Mutations in a minibinder against a bacterial antitoxin protein

The target was a toxin-antitoxin system antitoxin component family protein from Alphaproteobacteria.

Target sequence: MVALTALDVVGGQAALGGPAASSRDLIAAVRRGFPVRTIEHVIESGRMTLTEIDELVLPRKTLSHRRKIGTLTTEQSDRLMRAARVIAEAEVTFGSQDKAAAWLRRATLALDGEKPLALLDTGEGAAQVEALLGRIAHGIAA

Starting binder sequence: DEEEEEERRRERRFLIRLYFFLMELYDDIERSPGGRSPRGRRLLRILERWIDEVMDFIEFFFPR

Predicted starting complex, target first:
């Protein structure tokens, strides 16, 4: 069984429409701008809601505009990748998409009462969530 | 049960595709010459409201 990755969360190589095997490939994909299909995949798989995309990645009217273009901007792609990485880590940590989804949306004292998902609007917030997931995973493995 | 959960997921997927279809329709009308007229702008506001209603329905009944 292969562990879920951020790439899988955004729809894999099929959704990116290009090379996605290495970190270098993913950096290039972010710089080019992810196909809008990656947003659709994240929503369709139930990993993020339409409201959460609006809050964390790009506003609804901006998404409408980007659908005509076909790709997200570099910044929007980076924000999506940030969220996807944390989602994948949570799903691996808890072993269940449903458990990870619940955890991401539950106010947590370790994060000063914030929901983990709410902290993904910044790189620093995402780093704090990743650190917390690492501590949880280490405690489970111990 | 699993059968009921699968039906719910299919319904959600359908509604999300409908939402994106309505957004695409909005975009096509907005780009058309008629979309820039006063009547076209009124139509776009109505369509935007429908898109919002579909979004609210999905978020309330089929969040995940």
């Amino acid at each position: 069984m292969v562990a879920l990755t951020a790439l899988d969360v955004v729809g894999g190589q099929a959704a990116l429409g290009g090379p996605a095997a290495s970190s270098r490939d993913l950096i290039a994909a972010v710089r080019r701008g992810f196909p809008v299909r990656t947003i659709e995949h994240v929503i369709e798989s139930g990993r993020m809601t339409l409201t959460e995309i609006d809050e964390l990645v790009l506003p609804r009217k901006t998404l409408s505009h980007r659908r005509k273009i076909g790709t997200l901007t570099t910044e929007q792609s980076d924000r999506l990748m940030r969220a996807a990485r944390v989602i994948a880590e949570a799903e691996v940590t808890f072993g269940s998409q449903d458990k990870a989804a619940a955890w991401l949306r539950r106010a947590t004292l370790a994060l000063d009462g914030e929901k983990p998902l709410a902290l993904l609007d910044t790189g620093e917030g995402a780093a704090q969530v990743e650190a917390l997931l690492g501590r949880i995973a280490h405690g489970i493995a111990a | 049960d699993e059968e009921e959960e699968e039906e719910r997921r299919r319904e959600r997927r359908f509604l999300i595709r409908l939402y994106f279809f309505l957004m695409e329709l909005y975009d096509d009308i907005e780009r058309s010459p008629g979309g820039r007229s006063p009547r076209g702008r009124r139509l776009l506001r109505i369509l935007e409201r429908w898109i919002d209603e579909v979004m609210d329905f999905i978020e309330f009944f089929f969040p995940r």

Nothing was measured; every structure and outcome described here was predicted by computation.

1. The first mutant carried E24D in the binder's first helix, where the glutamate had only grazed target R67. It was predicted to grip the target more tightly than the starting design and became the best design so far. D24 formed a salt bridge with R67, probably because the shorter side chain placed its carboxylate better. Binder Y26, R31 and I51 also gained contacts with target K61, H65 and R60, respectively.

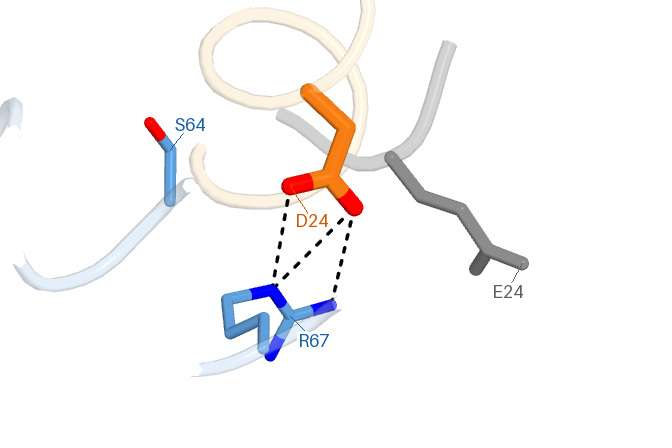
E24D beside target S64 and R67, with the old side chain gray, the new one orange and target residues blue. In every panel, a dashed line is a polar contact in that particular model; only those that persist from model to model count as bonds in the text.

2. Y26W enlarged a first-helix ring that lay against target K61. The prediction was essentially no change in binding, and Y26 stayed. Tryptophan met the same lysine, suggesting that either ring sufficed, while the salt bridge from binder E48 moved from target R60 to K61.

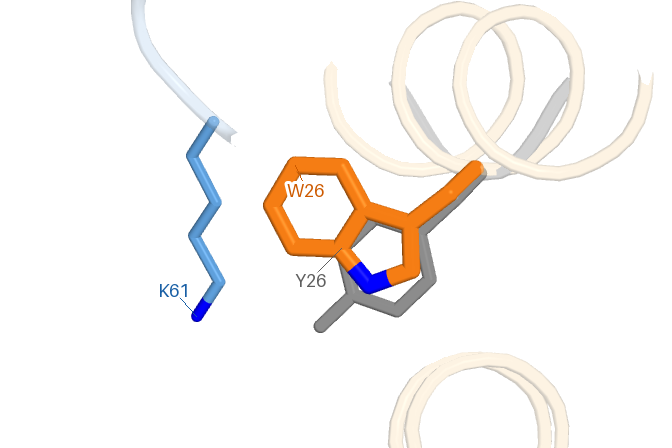
Y26W beside target K61.

3. The binder was changed by F20L, removing a first-helix ring that rested on target E40 and R67. Severe impairment of predicted binding followed. The mutant could not be placed reliably on the target; leucine perhaps lacked the broad face needed to cover those long side chains.

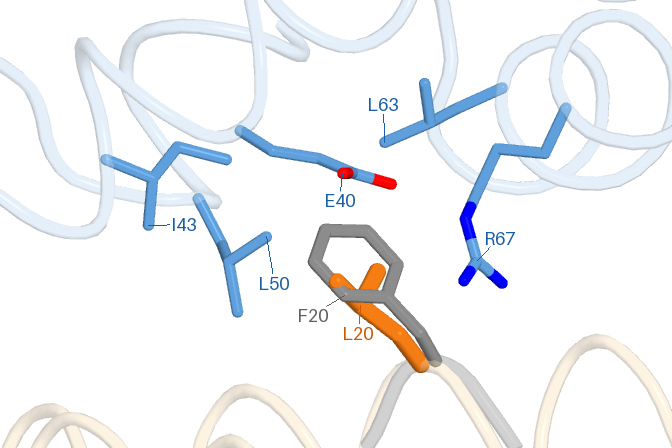
F20L among target E40, I43, L50, L63 and R67.

4. E48Y and E59H replaced two acids in the second helix. E48 had paired with target R60, while E59 had hydrogen-bonded to the backbone of target L50 and T51 and to the T51 side chain. The pair was flagged for a large loss of predicted affinity. No dependable complex emerged, and the cost could not be divided between the mutations.

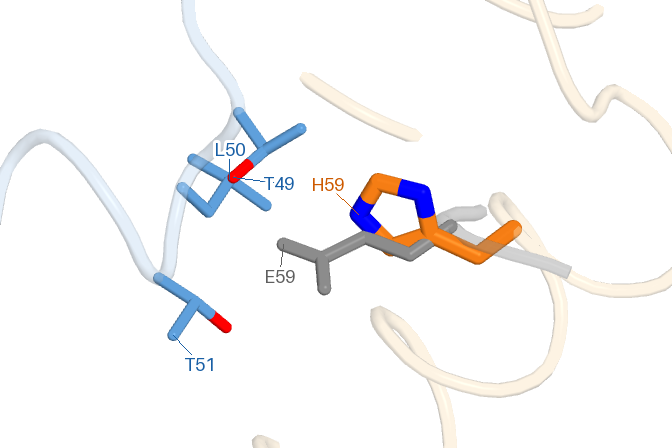
E59H, laid onto the earlier design's pose, near target T49, L50 and T51.

5. R12N shortened a first-helix arginine that donated hydrogen bonds to the backbone of target I43 and E44. Incorporating it was predicted to reduce affinity sharply. The binder's position became uncertain, plausibly because asparagine, although a donor, could not reach those carbonyls.

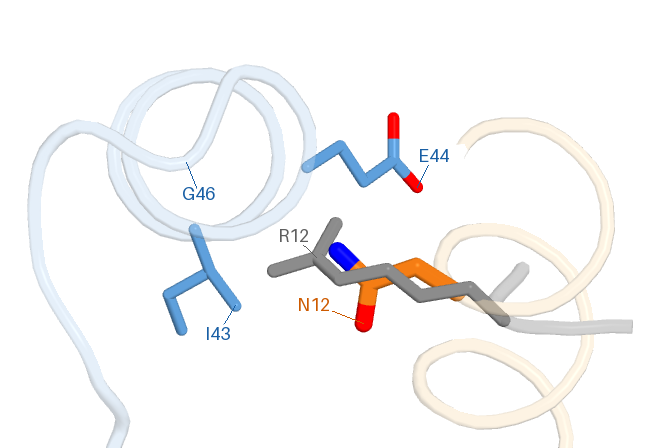
R12N near target I43, E44 and G46.

6. R12L put a hydrocarbon side chain in place of the same link to target I43 and E44. With it, the modelled grip was far looser than that of the best design so far. No convincing bound arrangement appeared, consistent with the leucine side chain's inability to donate hydrogen bonds.

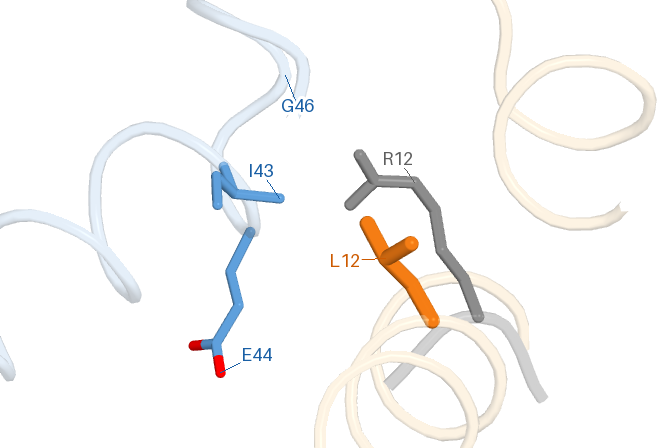
R12L near target I43, E44 and G46.

7. E59S, on its own, replaced the glutamate hydrogen-bonded to target L50 and T51. The computed verdict on binding was a heavy loss. The complex was left unresolved, but a short, neutral hydroxyl was presumably a poor substitute for a carboxylate reaching toward backbone amides.

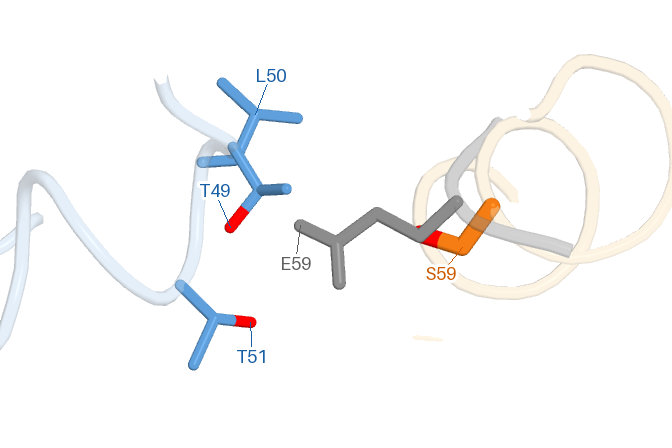
E59S, laid onto the earlier design's pose, near target T49, L50 and T51.

8. D27Y changed a first-helix aspartate that only brushed target S64 and K68. Predicted binding was enhanced, and the mutation was carried forward. Y27 lay against target R60, K61 and S64, probably covering surface beyond the aspartate's reach. Binder D24 gained a hydrogen bond to target S64 and binder F20 reached target L50, although binder Y26 and R31 lost their contacts with target K61 and H65.

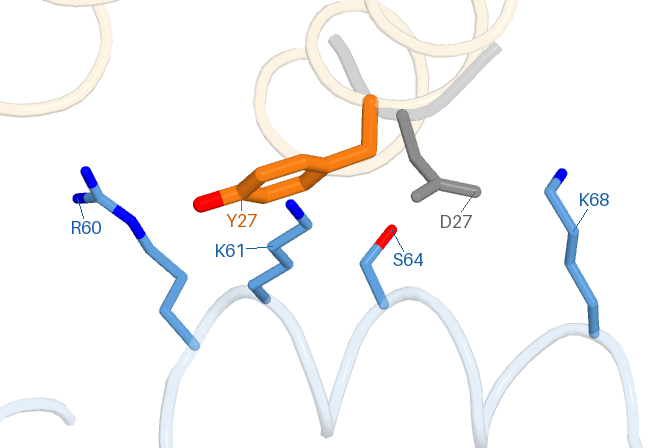
D27Y among target R60, K61, S64 and K68.

9. E11M and Y19W came together in the first helix, where E11 had no lasting target contact and Y19 touched target L50. Incorporating them raised predicted affinity, and both were kept. W19 spanned target L50 and R60, M11 found no steady partner, and binder F20 left L50. The larger ring seemed the likelier cause, though neither mutation was tried alone.

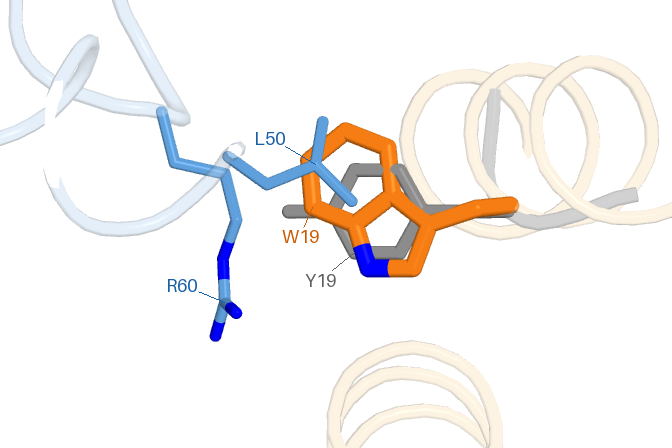
Y19W beside target L50 and R60.

10. R12H placed an imidazole where arginine bonded to the backbone of target I43 and E44. It was expected to reduce affinity. Histidine only skimmed those residues, suggesting, as asparagine and leucine had, that the site required both length and hydrogen-bond donors.

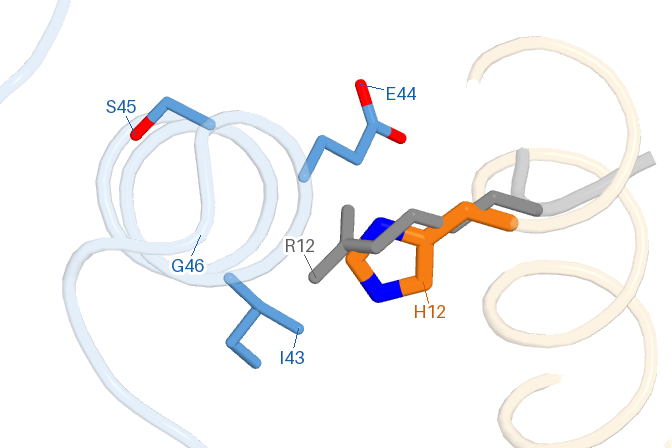
R12H near target I43, E44, S45 and G46.

11. D24I and E59W made two acidic positions hydrophobic. D24 had bonded to target S64 and R67, and E59 had rested against target T49. Once both were made, the binder was predicted to hold far more loosely than the best design so far. It had no trustworthy placement, and the loss of either carboxylate could have been responsible.

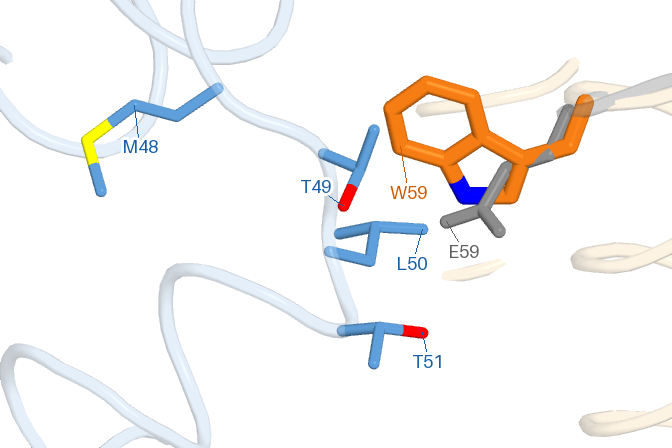
E59W, laid onto the earlier design's pose, near target M48, T49, L50 and T51.

12. R31W and I58F replaced an arginine near the like charge of target K68 and a second-helix isoleucine that scarcely met target L50. The prediction for binding was a large loss. Neither new ring engaged the target steadily, while binder R64 gained contacts with target T49 and R105. These changes did not explain so steep a decline.

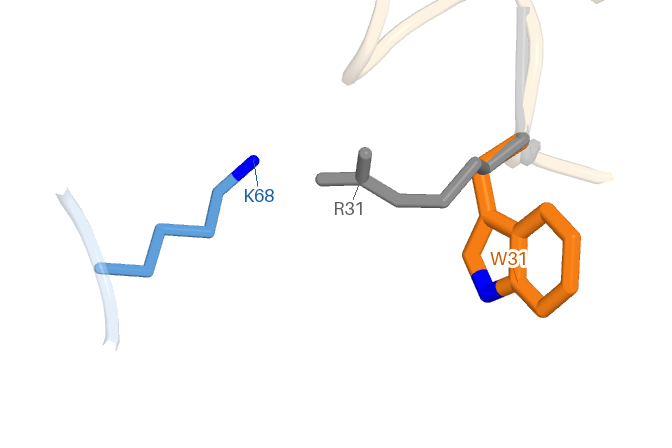
R31W beside target K68.

13. The binder was altered by E48D, shortening an acid in marginal contact with target R60. Modelled binding was impaired. D48 did form a salt bridge with R60, but among other shifts, binder M23 lost its packing against target L63 and S64, and binder Y27 came off R60. The new ion pair apparently did not repay the disturbed packing.

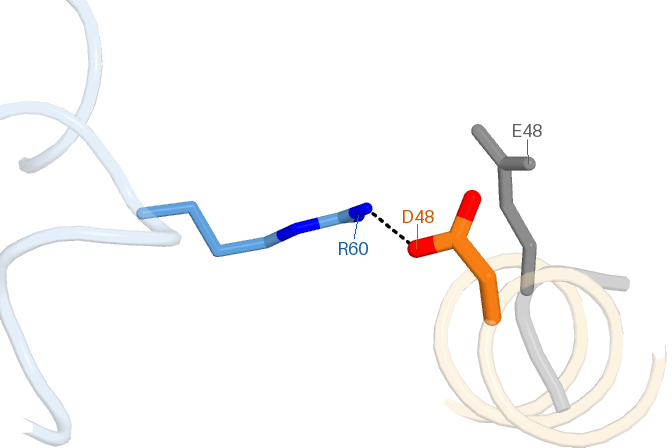
E48D beside target R60.

14. E59Y substituted a ring for the glutamate lying against target T49. It was flagged for a steep fall in predicted affinity. Tyrosine made only glancing contact with target T51, and binder D52 lost its salt bridge to target R60. Like the other replacements here, it probably could not supply the carboxylate that suited this backbone segment.

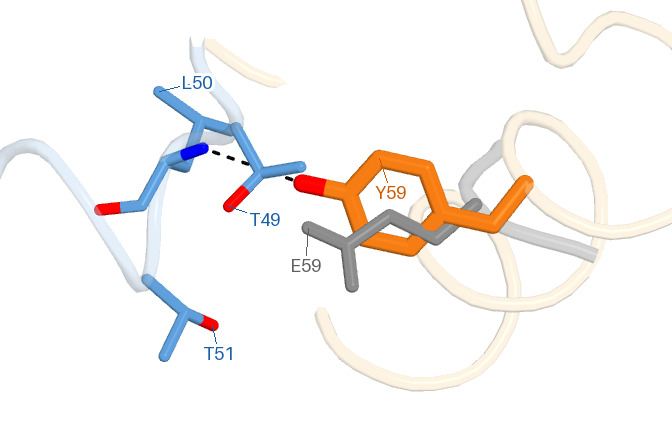
E59Y near target T49, L50 and T51.

15. E30P and M55G replaced a first-helix glutamate paired with target K61 and a second-helix methionine resting on target L50. Incorporating them reduced computed affinity. P30 had no stable contact, G55 hardly reached target L50 and R60, and binder R12 and M23 lost some contacts, despite gains elsewhere. Proline and glycine both tend to destabilize helices, so either might have contributed.

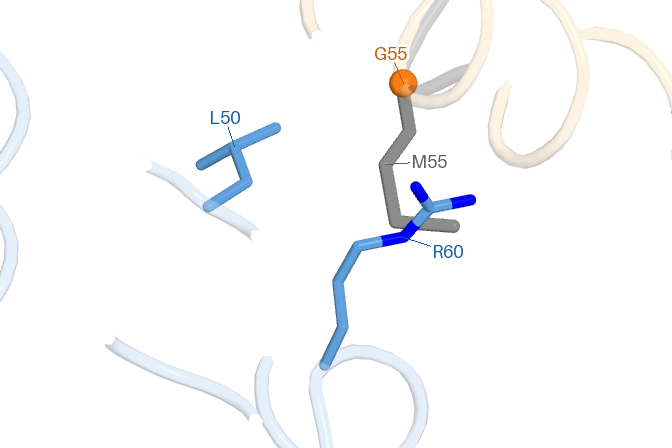
M55G near target L50 and R60, with the old binder laid onto the new pose.

16. I16T and R64Y changed a first-helix isoleucine nestled against target I43 and E44 and the binder's terminal arginine, which paired with target D98. With both made, the predicted grip was much weaker. T16 kept the same neighbors and Y64 settled against target A101 and R105, but binder R12 lost its backbone hydrogen bonds. That loss may have mattered, though it could not be assigned to either mutation.

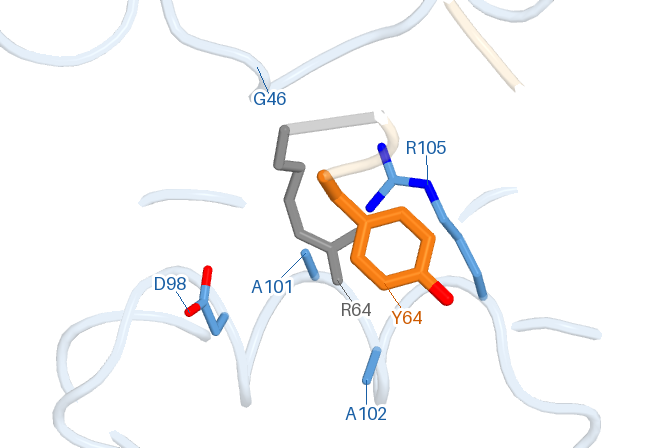
R64Y near target G46, D98, A101 and R105, with the old binder laid onto the new pose.

17. D24E restored the original glutamate where aspartate bonded to target S64 and R67. The computed call was a major loss of binding. No reliable complex was obtained. Since the charge was unchanged, side-chain length was probably decisive, as in the first mutant.

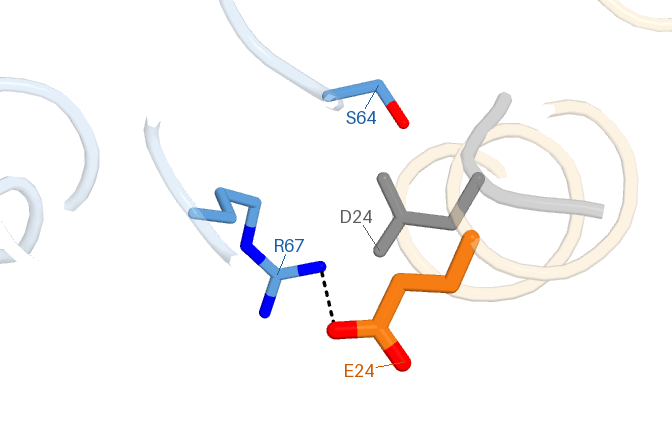
D24E beside target S64 and R67.

18. M55R changed the methionine that leaned on target L50. A large enhancement of predicted binding followed, and the mutation was kept. R55 preserved the L50 contact, presumably through its aliphatic stem, and binder Y27 gained a hydrogen bond to target R60. That bond may have helped, but R55 also sat near the like charge of R60, so the contacts did not fully explain the gain.

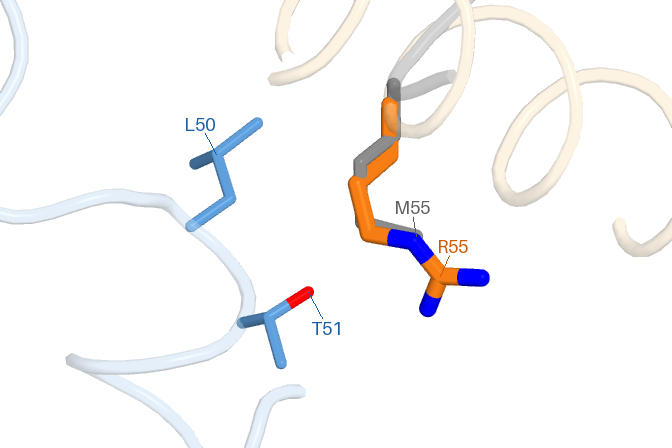
M55R near target L50 and T51.

The best design overall combined E11M, Y19W, E24D, D27Y and M55R, and was predicted to bind far better than the starting design.

Final binder sequence: DEEEEEERRRMRRFLIRLWFFLMDLYYDIERSPGGRSPRGRRLLRILERWIDEVRDFIEFFFPR

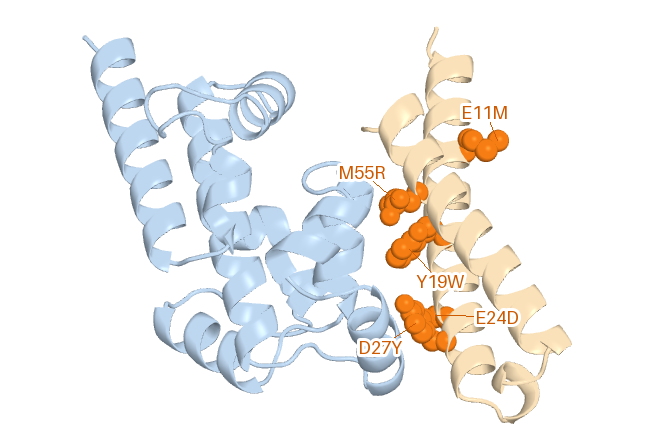
The final complex, with the target pale blue, the binder pale orange and the side chains that differ from the start as orange spheres.

The predictions favored a binder whose first helix presented a hydrophobic, largely aromatic face: I16 against target I43 and E44, W19 over L50 and R60, F20 against E40, I43 and R67, and M23 and Y27 along the stretch from R60 to S64. Around that face they favored polar side chains of particular lengths: arginine at binder position 12 for the backbone of target I43 and E44, aspartate at 24 for target S64 and R67, and glutamate at 59 for target T49 to T51. At position 55, arginine was preferred to methionine against target L50. Binder D28, E30, D52 and R64 added salt bridges to target K68, K61, R60 and D98, respectively.

The predictions argued against replacing binder R12 or E59, shrinking F20 to leucine, lengthening D24, or gaining a salt bridge at the expense of packing, as with E48D. Proline and glycine in the helices, aromatic rings at 31 and 58, and I16T with R64Y were also disfavored, although these were tried only as pairs.